A tryptophan in a loop, just ahead of a pair of cysteines, is the landmark of this site on a bacterial thioredoxin family protein. The binder is a 75-residue miniprotein. All structures and outcomes here are computed, and no affinity has been measured.

Target: MKSVTSIFVLFILFFTACNNGQTPDNSLNWQSNLENAIAQAKEEDKAVLVNFTGSDWCKWCIKLNDEVFSQDEFEKYADENLVLVRLDFPRSVPQTQETKLYNNSLAQQYGVRGFPTILVFNSTGELVAKTGYQQGGADNYVNHIQSFL

Starting binder: DEPEEFESYHEYLKWDSKQQIKAVFEENGISKKDQKKYFKEFEKIFKEFLSKPPNIKSIMEFNKEFEKLLEEIAQ

The predicted pose of the binder on its target:
């Protein structure tokens, strides 16, 4: 049992070094809480992009994801410059009433009328844009987002 | 009879609320006559919600009335 304690201490130190790391995440981290994302963005001097989406039914939402959010050009820009929030309004995926209330309260607060709706907050937590799908692919979309910042 | 896509956020919200009501009907064996009654009550709640400014207070009031309706059905 004493060996377990030593392993536990080394394990903690090892994970701390790895977390300074260099473990690349080739997929984006879409968070579910706007307030936390704004706080993180302020600390990291990043913007916030919020995606109001219908993940399993919304044709334009799926198109935006396929043409932009899943593309290397957007992923690189977002890793360096954005904290990402995804607020889903699915047809077939279960959600708790707490999640439904939270997502619905934000949709009402920010006047969401349809999907996809993209909000952009700057690094001081100010809403600077409300936008949606744009044709022209990921590079064009990055330029589009940058134009608000 | 369900749409393939929702044309607006409010159309989605109404549909989703009705799905939750239908689930409570099934769990509690609610008669078709009583289902019609409760859907009419929901339509009144939803109409009242749409009549208010789009803000956090309005959605919280809607949720409160909606939860009361679900509890009433499940009693």
């Amino acid at each position: 049992m004493k060996s377990v304690t030593s392993i536990f201490v080394l394990f903690i130190l090892f994970f701390t070094a790895c977390n300074n790391g260099q473990t690349p995440d080739n997929s984006l981290n879409w968070q579910s809480n706007l307030e936390n994302a704004i706080a993180q963005a302020k600390e990291e001097d990043k913007a916030v992009l919020v995606n109001f989406t219908g993940s399993d039914w919304c044709k334009w939402c799926i198109k935006l994801n396929d043409e932009v959010f899943s593309q290397d050009e957007f992923e690189k820009y977002a890793d360096e410059n954005l904290v990402l929030v995804r607020l889903d309004f699915p047809r077939s995926v279960p959600q708790t009433q707490e999640t439904k209330l939270y997502n619905n309260s934000l949709a009402q607060q920010y006047g969401v009328r349809g999907f996809p709706t993209i909000l952009v907050f700057n690094s001081t937590g100010e809403l600077v844009a409300k936008t949606g799908y744009q044709q022209g692919g990921a590079d064009n979309y990055v330029n589009h987002i940058q134009s608000f910042l | 009879d369900e749409p393939e896509e929702f044309e607006s956020y409010h159309e989605y919200l109404k549909w989703d609320s009705k799905q939750q009501i239908k689930a409570v009907f099934e769990e509690n064996g609610i008669s078709k006559k009583d289902q019609k009654k409760y859907f009419k009550e929901f339509e009144k709640i939803f109409k009242e919600f749409l009549s208010k400014p789009p803000n956090i207070k309005s959605i919280m009031e809607f949720n409160k009335e909606f939860e009361k309706l679900l509890e009433e059905i499940a009693q």

At the start, the binder's opening loop and first helix meet the target's Trp57, Phe89, Pro90 and Arg91, while its third helix lies along the target helix bearing Leu101 to Gln108. Each trial makes one swap in the reference, the best binder so far.

Problem: What does swapping Glu4 to Gln, in the opening loop, do?

Solution: Predicted affinity is about unchanged. Glu4 has a backbone hydrogen bond to target Arg91, whereas Gln only grazes target Trp57. That bond seems dispensable, and the reference stays.

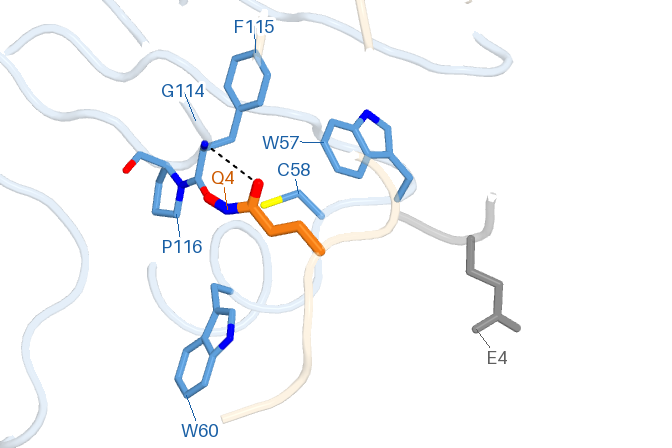
Glu4 to Gln near target Trp57 and Phe115, with the old binder overlaid on the new pose: old side chain gray, new orange, target blue. Dashes in these pictures mark polar contacts in a single prediction; the description keeps to bonds found in a majority of the models.

Problem: How does Glu43 to Asp, in the second helix, fare?

Solution: The binder is predicted to bind more tightly and becomes the reference. Neither acid holds a lasting contact with the target. Binder Pro54 newly rests against target Gln108, but the contacts do not show how the shorter side chain helps.

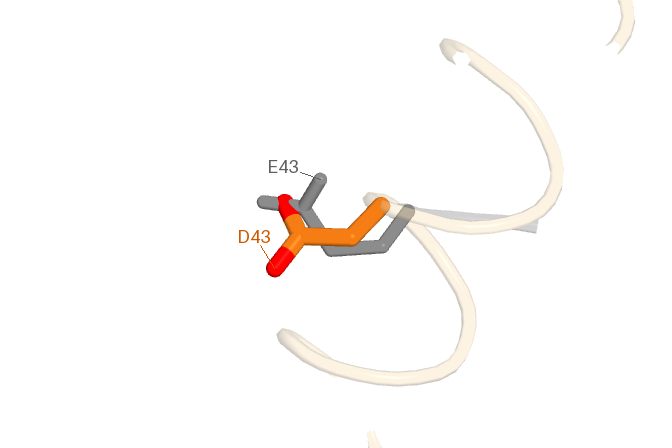
Glu43 to Asp, with no target residue near enough to draw.

Problem: What follows from Asp16 to Asn, in the first helix?

Solution: Predicted affinity is lower, so the swap is dropped. Asp16 forms a salt bridge with target Lys100, which neutral Asn merely brushes. The two side chains are similar in shape, so the lost charge is the likely cause, although other contacts also change.

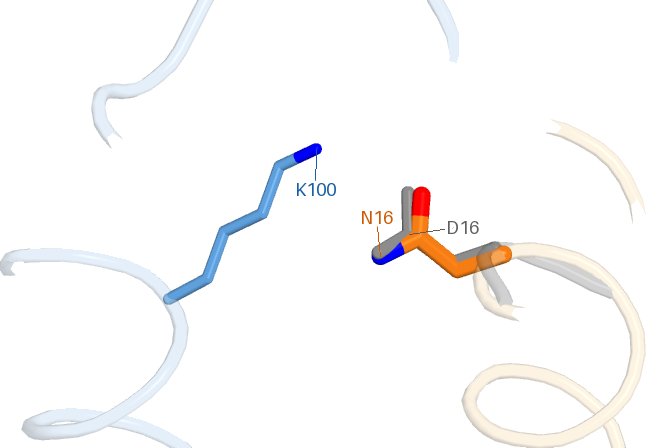
Asp16 to Asn beside target Lys100.

Problem: What happens with Pro54 to Val, in the loop before the third helix?

Solution: This binder is predicted to bind much more weakly and is set aside. Val still meets target Gln108, but the binder settles differently, parting its Ile56 from target Gln109 and its Ile59 from target Asn104. Proline's rigid ring may hold the loop in shape.

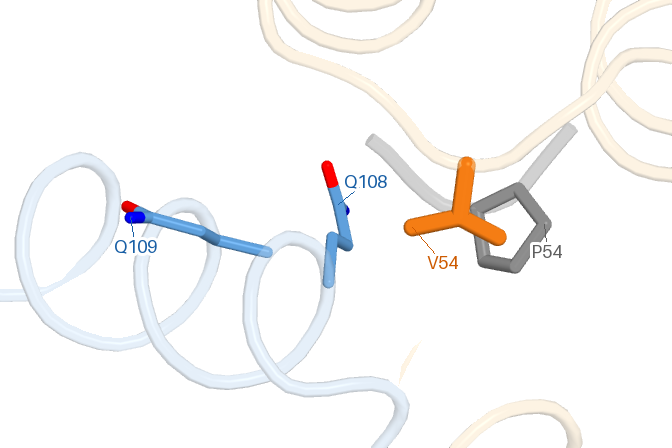
Pro54 to Val near target Gln108 and Gln109.

Problem: Next door, what is the effect of Asn55 to Glu?

Solution: The swap is predicted to be harmful and is not kept. Both residues only skim target Gln108, while binder Pro54 loses its contact there. The effect may come through the loop's conformation.

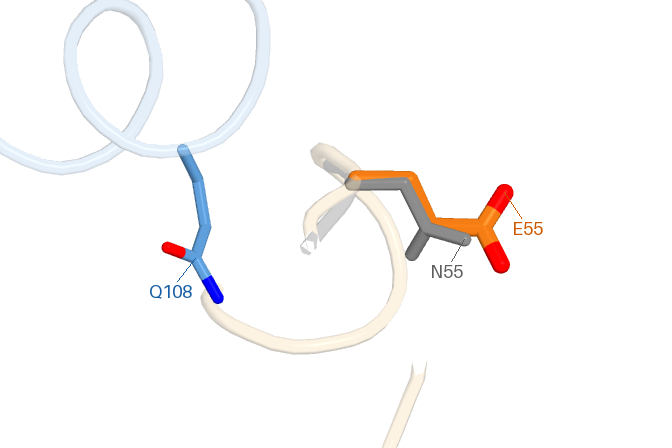
Asn55 to Glu near target Gln108.

Problem: And Asn55 to Thr?

Solution: Predicted affinity is far lower, and Asn stays. Thr also skims target Gln108, and binder Pro54 again lets go, though binder Tyr12 gains a hydrogen bond to the backbone of target Phe89. Asn adopts turn geometries that Glu and Thr favor less, which could explain both losses; the contacts do not explain their different sizes.

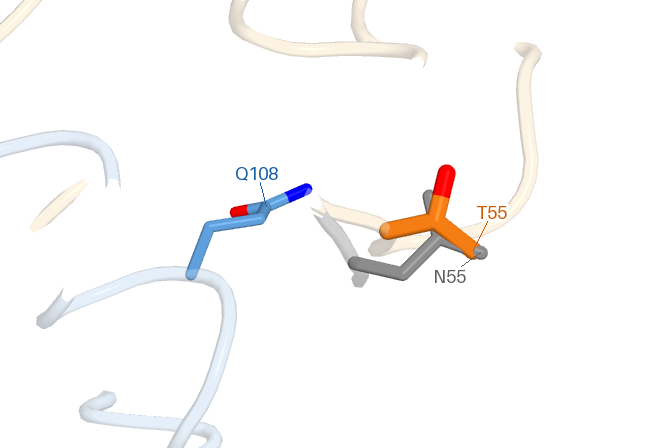
Asn55 to Thr near target Gln108.

Problem: What comes of Tyr9 to Trp, in the first helix?

Solution: The swap is predicted to be helpful and joins Asp43 in the reference. Like Tyr, Trp nestles among target Phe89, Asn104, Ala107 and Phe115 and bonds backbone to backbone with Arg113. It gives up a hydrogen bond to Asn104 and side-chain contact with Val112 and Arg113, but reaches Gln108. The larger ring probably fills this partly aromatic pocket better. Binder Phe6 also gains target Arg91, and binder Asn55 bonds through its backbone to Gln108 as Pro54 withdraws.

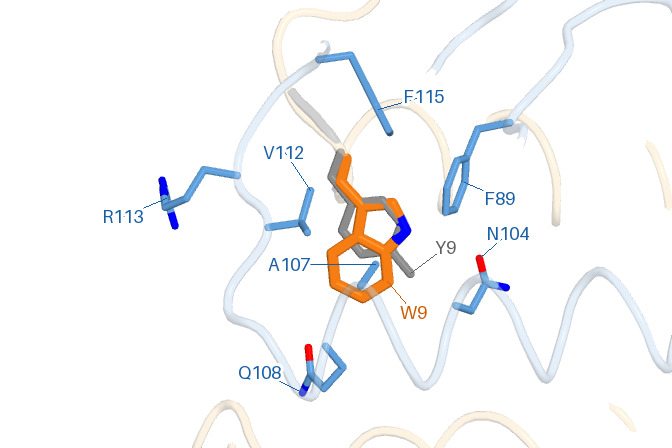
Tyr9 to Trp among target Phe89, Asn104, Ala107, Gln108 and Phe115.

Problem: With Trp9 present, what does Glu4 to Gln do?

Solution: It is predicted to be harmless but no help, so Glu remains. The backbone bond to target Arg91 goes again, as does binder Phe6's contact with that arginine. A neutral polar residue seems adequate here.

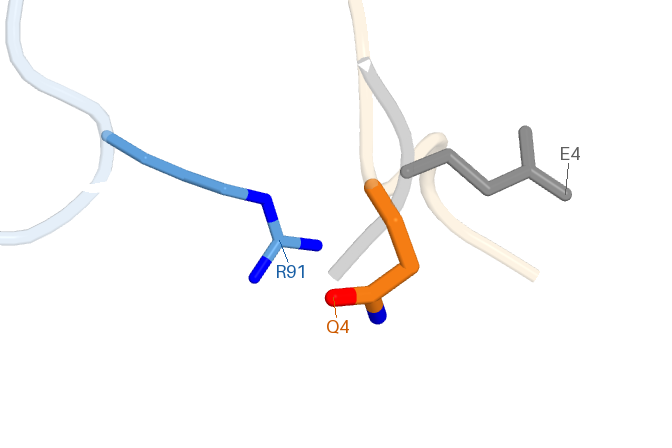
Glu4 to Gln near target Arg91.

Problem: How does Phe6 to Asn, in the opening loop, compare?

Solution: The binder is predicted to bind more weakly and is rejected. Phe6 lies against target Trp57 and Arg91, flat groups that suit an aromatic ring, while Asn holds neither. Binder Glu4 and Glu5 lose contacts too, suggesting that the ring anchors the loop.

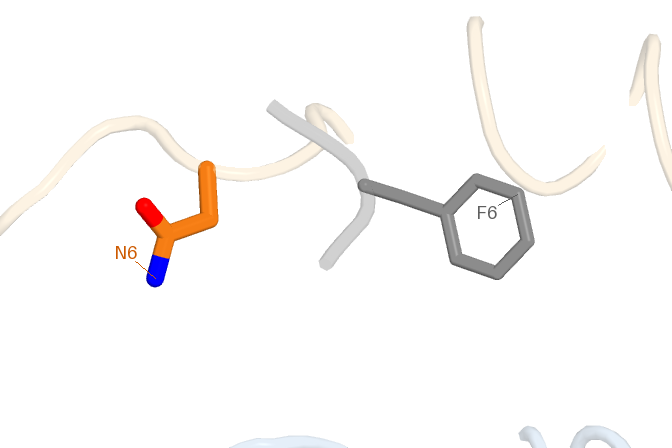
Phe6 to Asn, with the old binder overlaid on the new pose and no target residue near enough to draw.

Problem: What about Glu4 to Leu?

Solution: Predicted affinity is lower, and the reference stands. Leu loses the backbone bond to target Arg91 and only grazes it and Trp57. Gln gives up the same bond without penalty, so a likelier cause is a hydrophobic side chain with little to bury against.

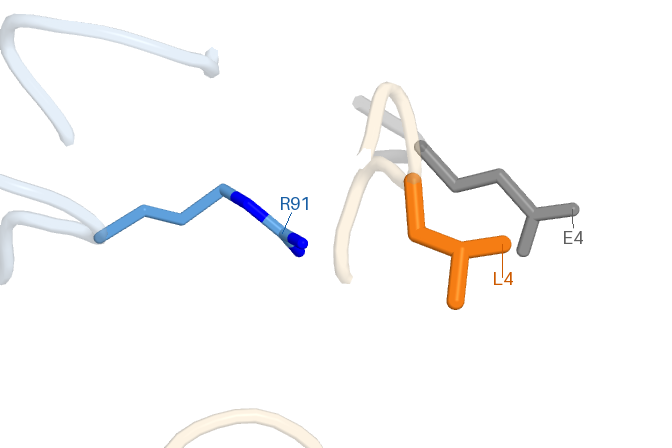
Glu4 to Leu near target Arg91.

Problem: What results from Trp9 to Glu?

Solution: The swap is predicted to be very harmful and is discarded. Glu keeps target Ala107, Phe115 and the Arg113 backbone bond, and hydrogen-bonds to Gln108, but no longer covers Phe89 or Asn104. Binder Asn55 and Ser58 lose their bonds to Gln108. A smaller, charged group probably suits this largely nonpolar pocket poorly.

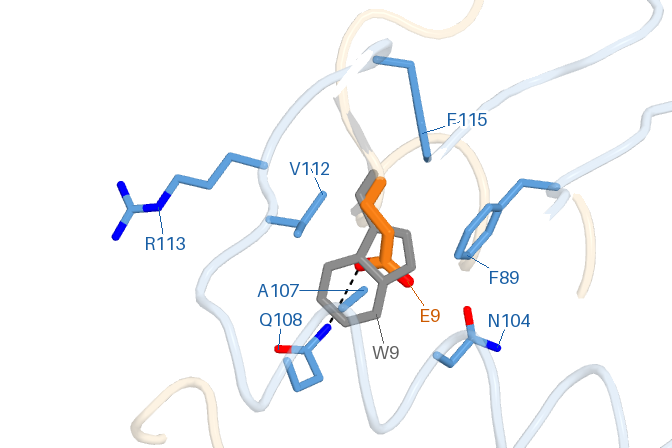
Trp9 to Glu among target Phe89, Asn104, Ala107, Gln108 and Phe115.

Problem: How does Phe6 to Thr turn out?

Solution: Weaker binding is predicted, so Phe stays. Thr makes only glancing contact with target Trp57 and Arg91, and binder Glu5 releases target Trp57 and Lys59. Like Asn, Thr seems too small to replace the ring, even though binder Trp9 gains contacts.

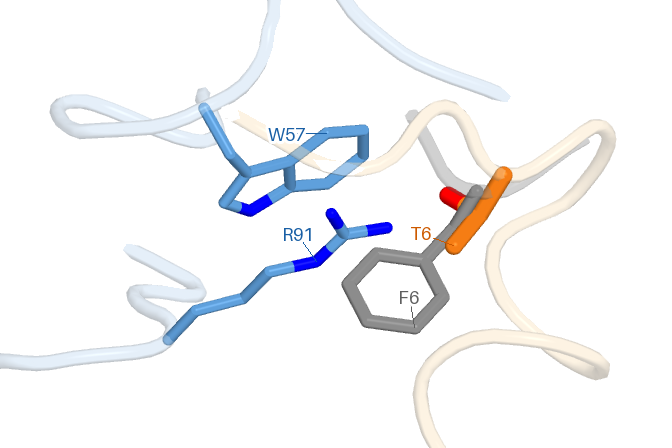
Phe6 to Thr near target Trp57 and Arg91.

Problem: What does Glu67 to Asp, in the third helix, do?

Solution: Predicted affinity holds about level, and the reference is unchanged. Glu brushes target Gln97 and Leu101, and the shorter Asp only Gln97. Little seems to depend on this edge position.

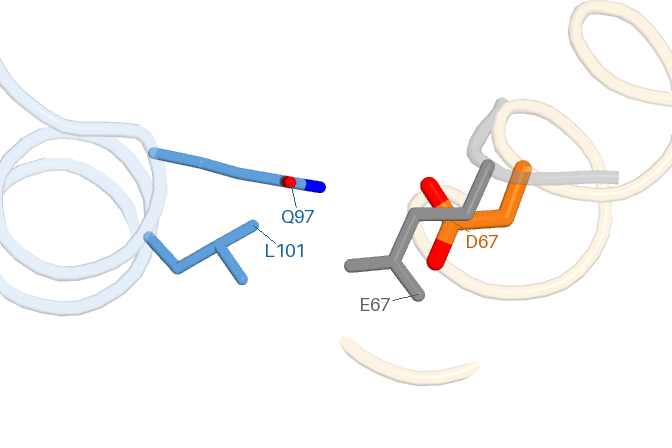
Glu67 to Asp near target Gln97 and Leu101.

Problem: In the same helix, what follows from Ile59 to Phe?

Solution: Predicted affinity is higher, and this becomes the reference. Ile meets target Ser105 and Gln108; Phe keeps both and adds Leu101 and Asn104. The broad ring plausibly covers more of the target helix, including a hydrophobic leucine.

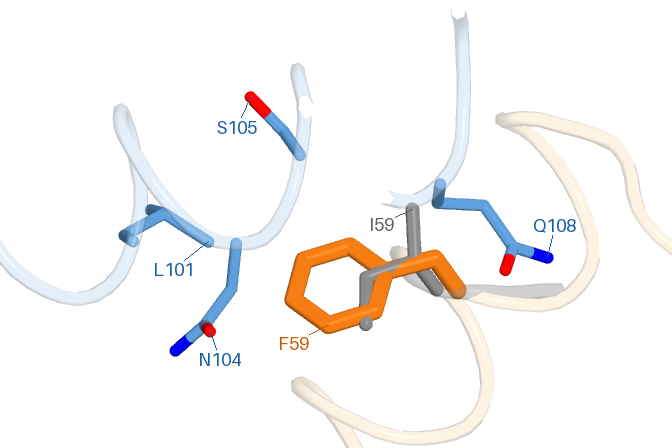
Ile59 to Phe against target Leu101, Asn104, Ser105 and Gln108.

Problem: With Phe59 present, what does Trp9 to Tyr do?

Solution: The binder is predicted to bind more weakly, so Trp is retained. In this reference Trp also hydrogen-bonds to target Asn104. Tyr keeps that bond and adds one to Gln108, but leans toward target Val112 and Arg113, and binder Phe49, Asn55 and Ser58 all lose Gln108. Trp may better support the contacts around that glutamine.

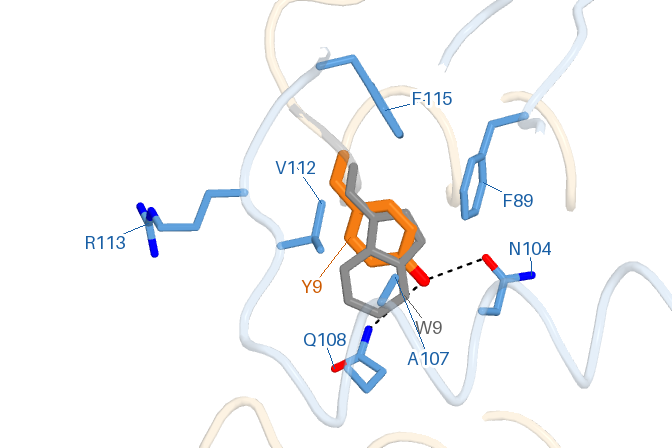
Trp9 to Tyr among target Phe89, Asn104, Gln108, Val112, Arg113 and Phe115.

Problem: What is the effect of Tyr12 to Trp, in the first helix?

Solution: The swap is predicted to be harmless, with no clear gain, and is not adopted. Both rings rest on target Phe89 and Pro90 and bond to the Pro90 backbone. Trp adds target Trp57 and a bond to the Phe89 backbone, while binder Gln20 stops resting against target Lys100. Either ring appears to fit.

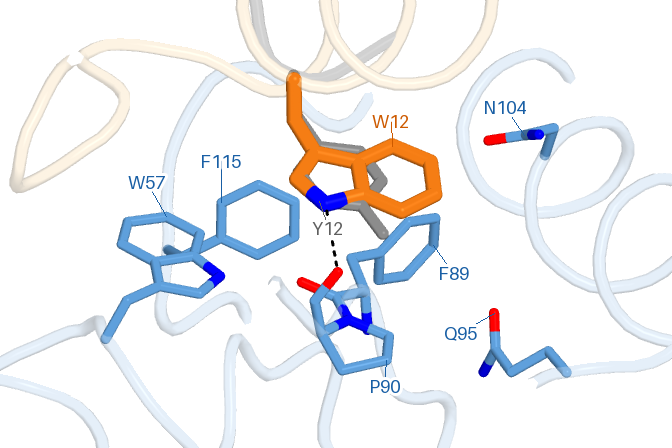
Tyr12 to Trp near target Trp57, Phe89 and Pro90.

Problem: How does Glu5 to Met, in the opening loop, fare?

Solution: Predicted affinity is much the same, and Glu stays. Met keeps target Trp57 but trades Lys59, including a bond to its backbone, for Arg91, and binder Glu4 loses its bond to that arginine. New nonpolar contact may offset the lost bonds.

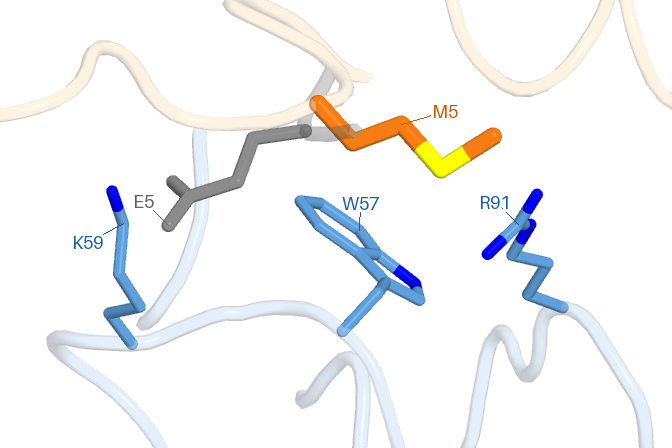
Glu5 to Met near target Trp57, Lys59 and Arg91.

The best design carries Glu43 to Asp, Tyr9 to Trp and Ile59 to Phe. Its modelled interface is confident, and it is predicted to bind far more tightly than the start.

Final binder: DEPEEFESWHEYLKWDSKQQIKAVFEENGISKKDQKKYFKEFDKIFKEFLSKPPNIKSFMEFNKEFEKLLEEIAQ

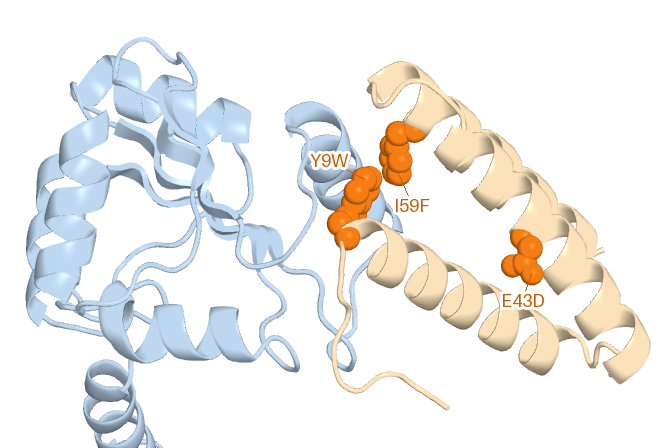
The final complex, with the target pale blue, the binder pale orange and the changed side chains as orange spheres.

For this target, the predictions favor aromatic rings at the heart of the binder's interface: Trp9 in the pocket by target Phe89 and Phe115, Phe59 along the target helix, Phe6 against target Trp57 and Arg91, and Tyr or Trp at position 12 over target Phe89 and Pro90. They also favor Asp16 opposite target Lys100, Pro54 and Asn55 in the loop near target Gln108, and, for unclear reasons, Asp43. Binder positions 5 and 67 accept the swaps tried, and position 4 takes Glu or Gln. The predictions advise against Leu at 4, small polar residues at 6, an acid at 9, a neutralized 16 and disturbing the Pro54–Asn55 loop.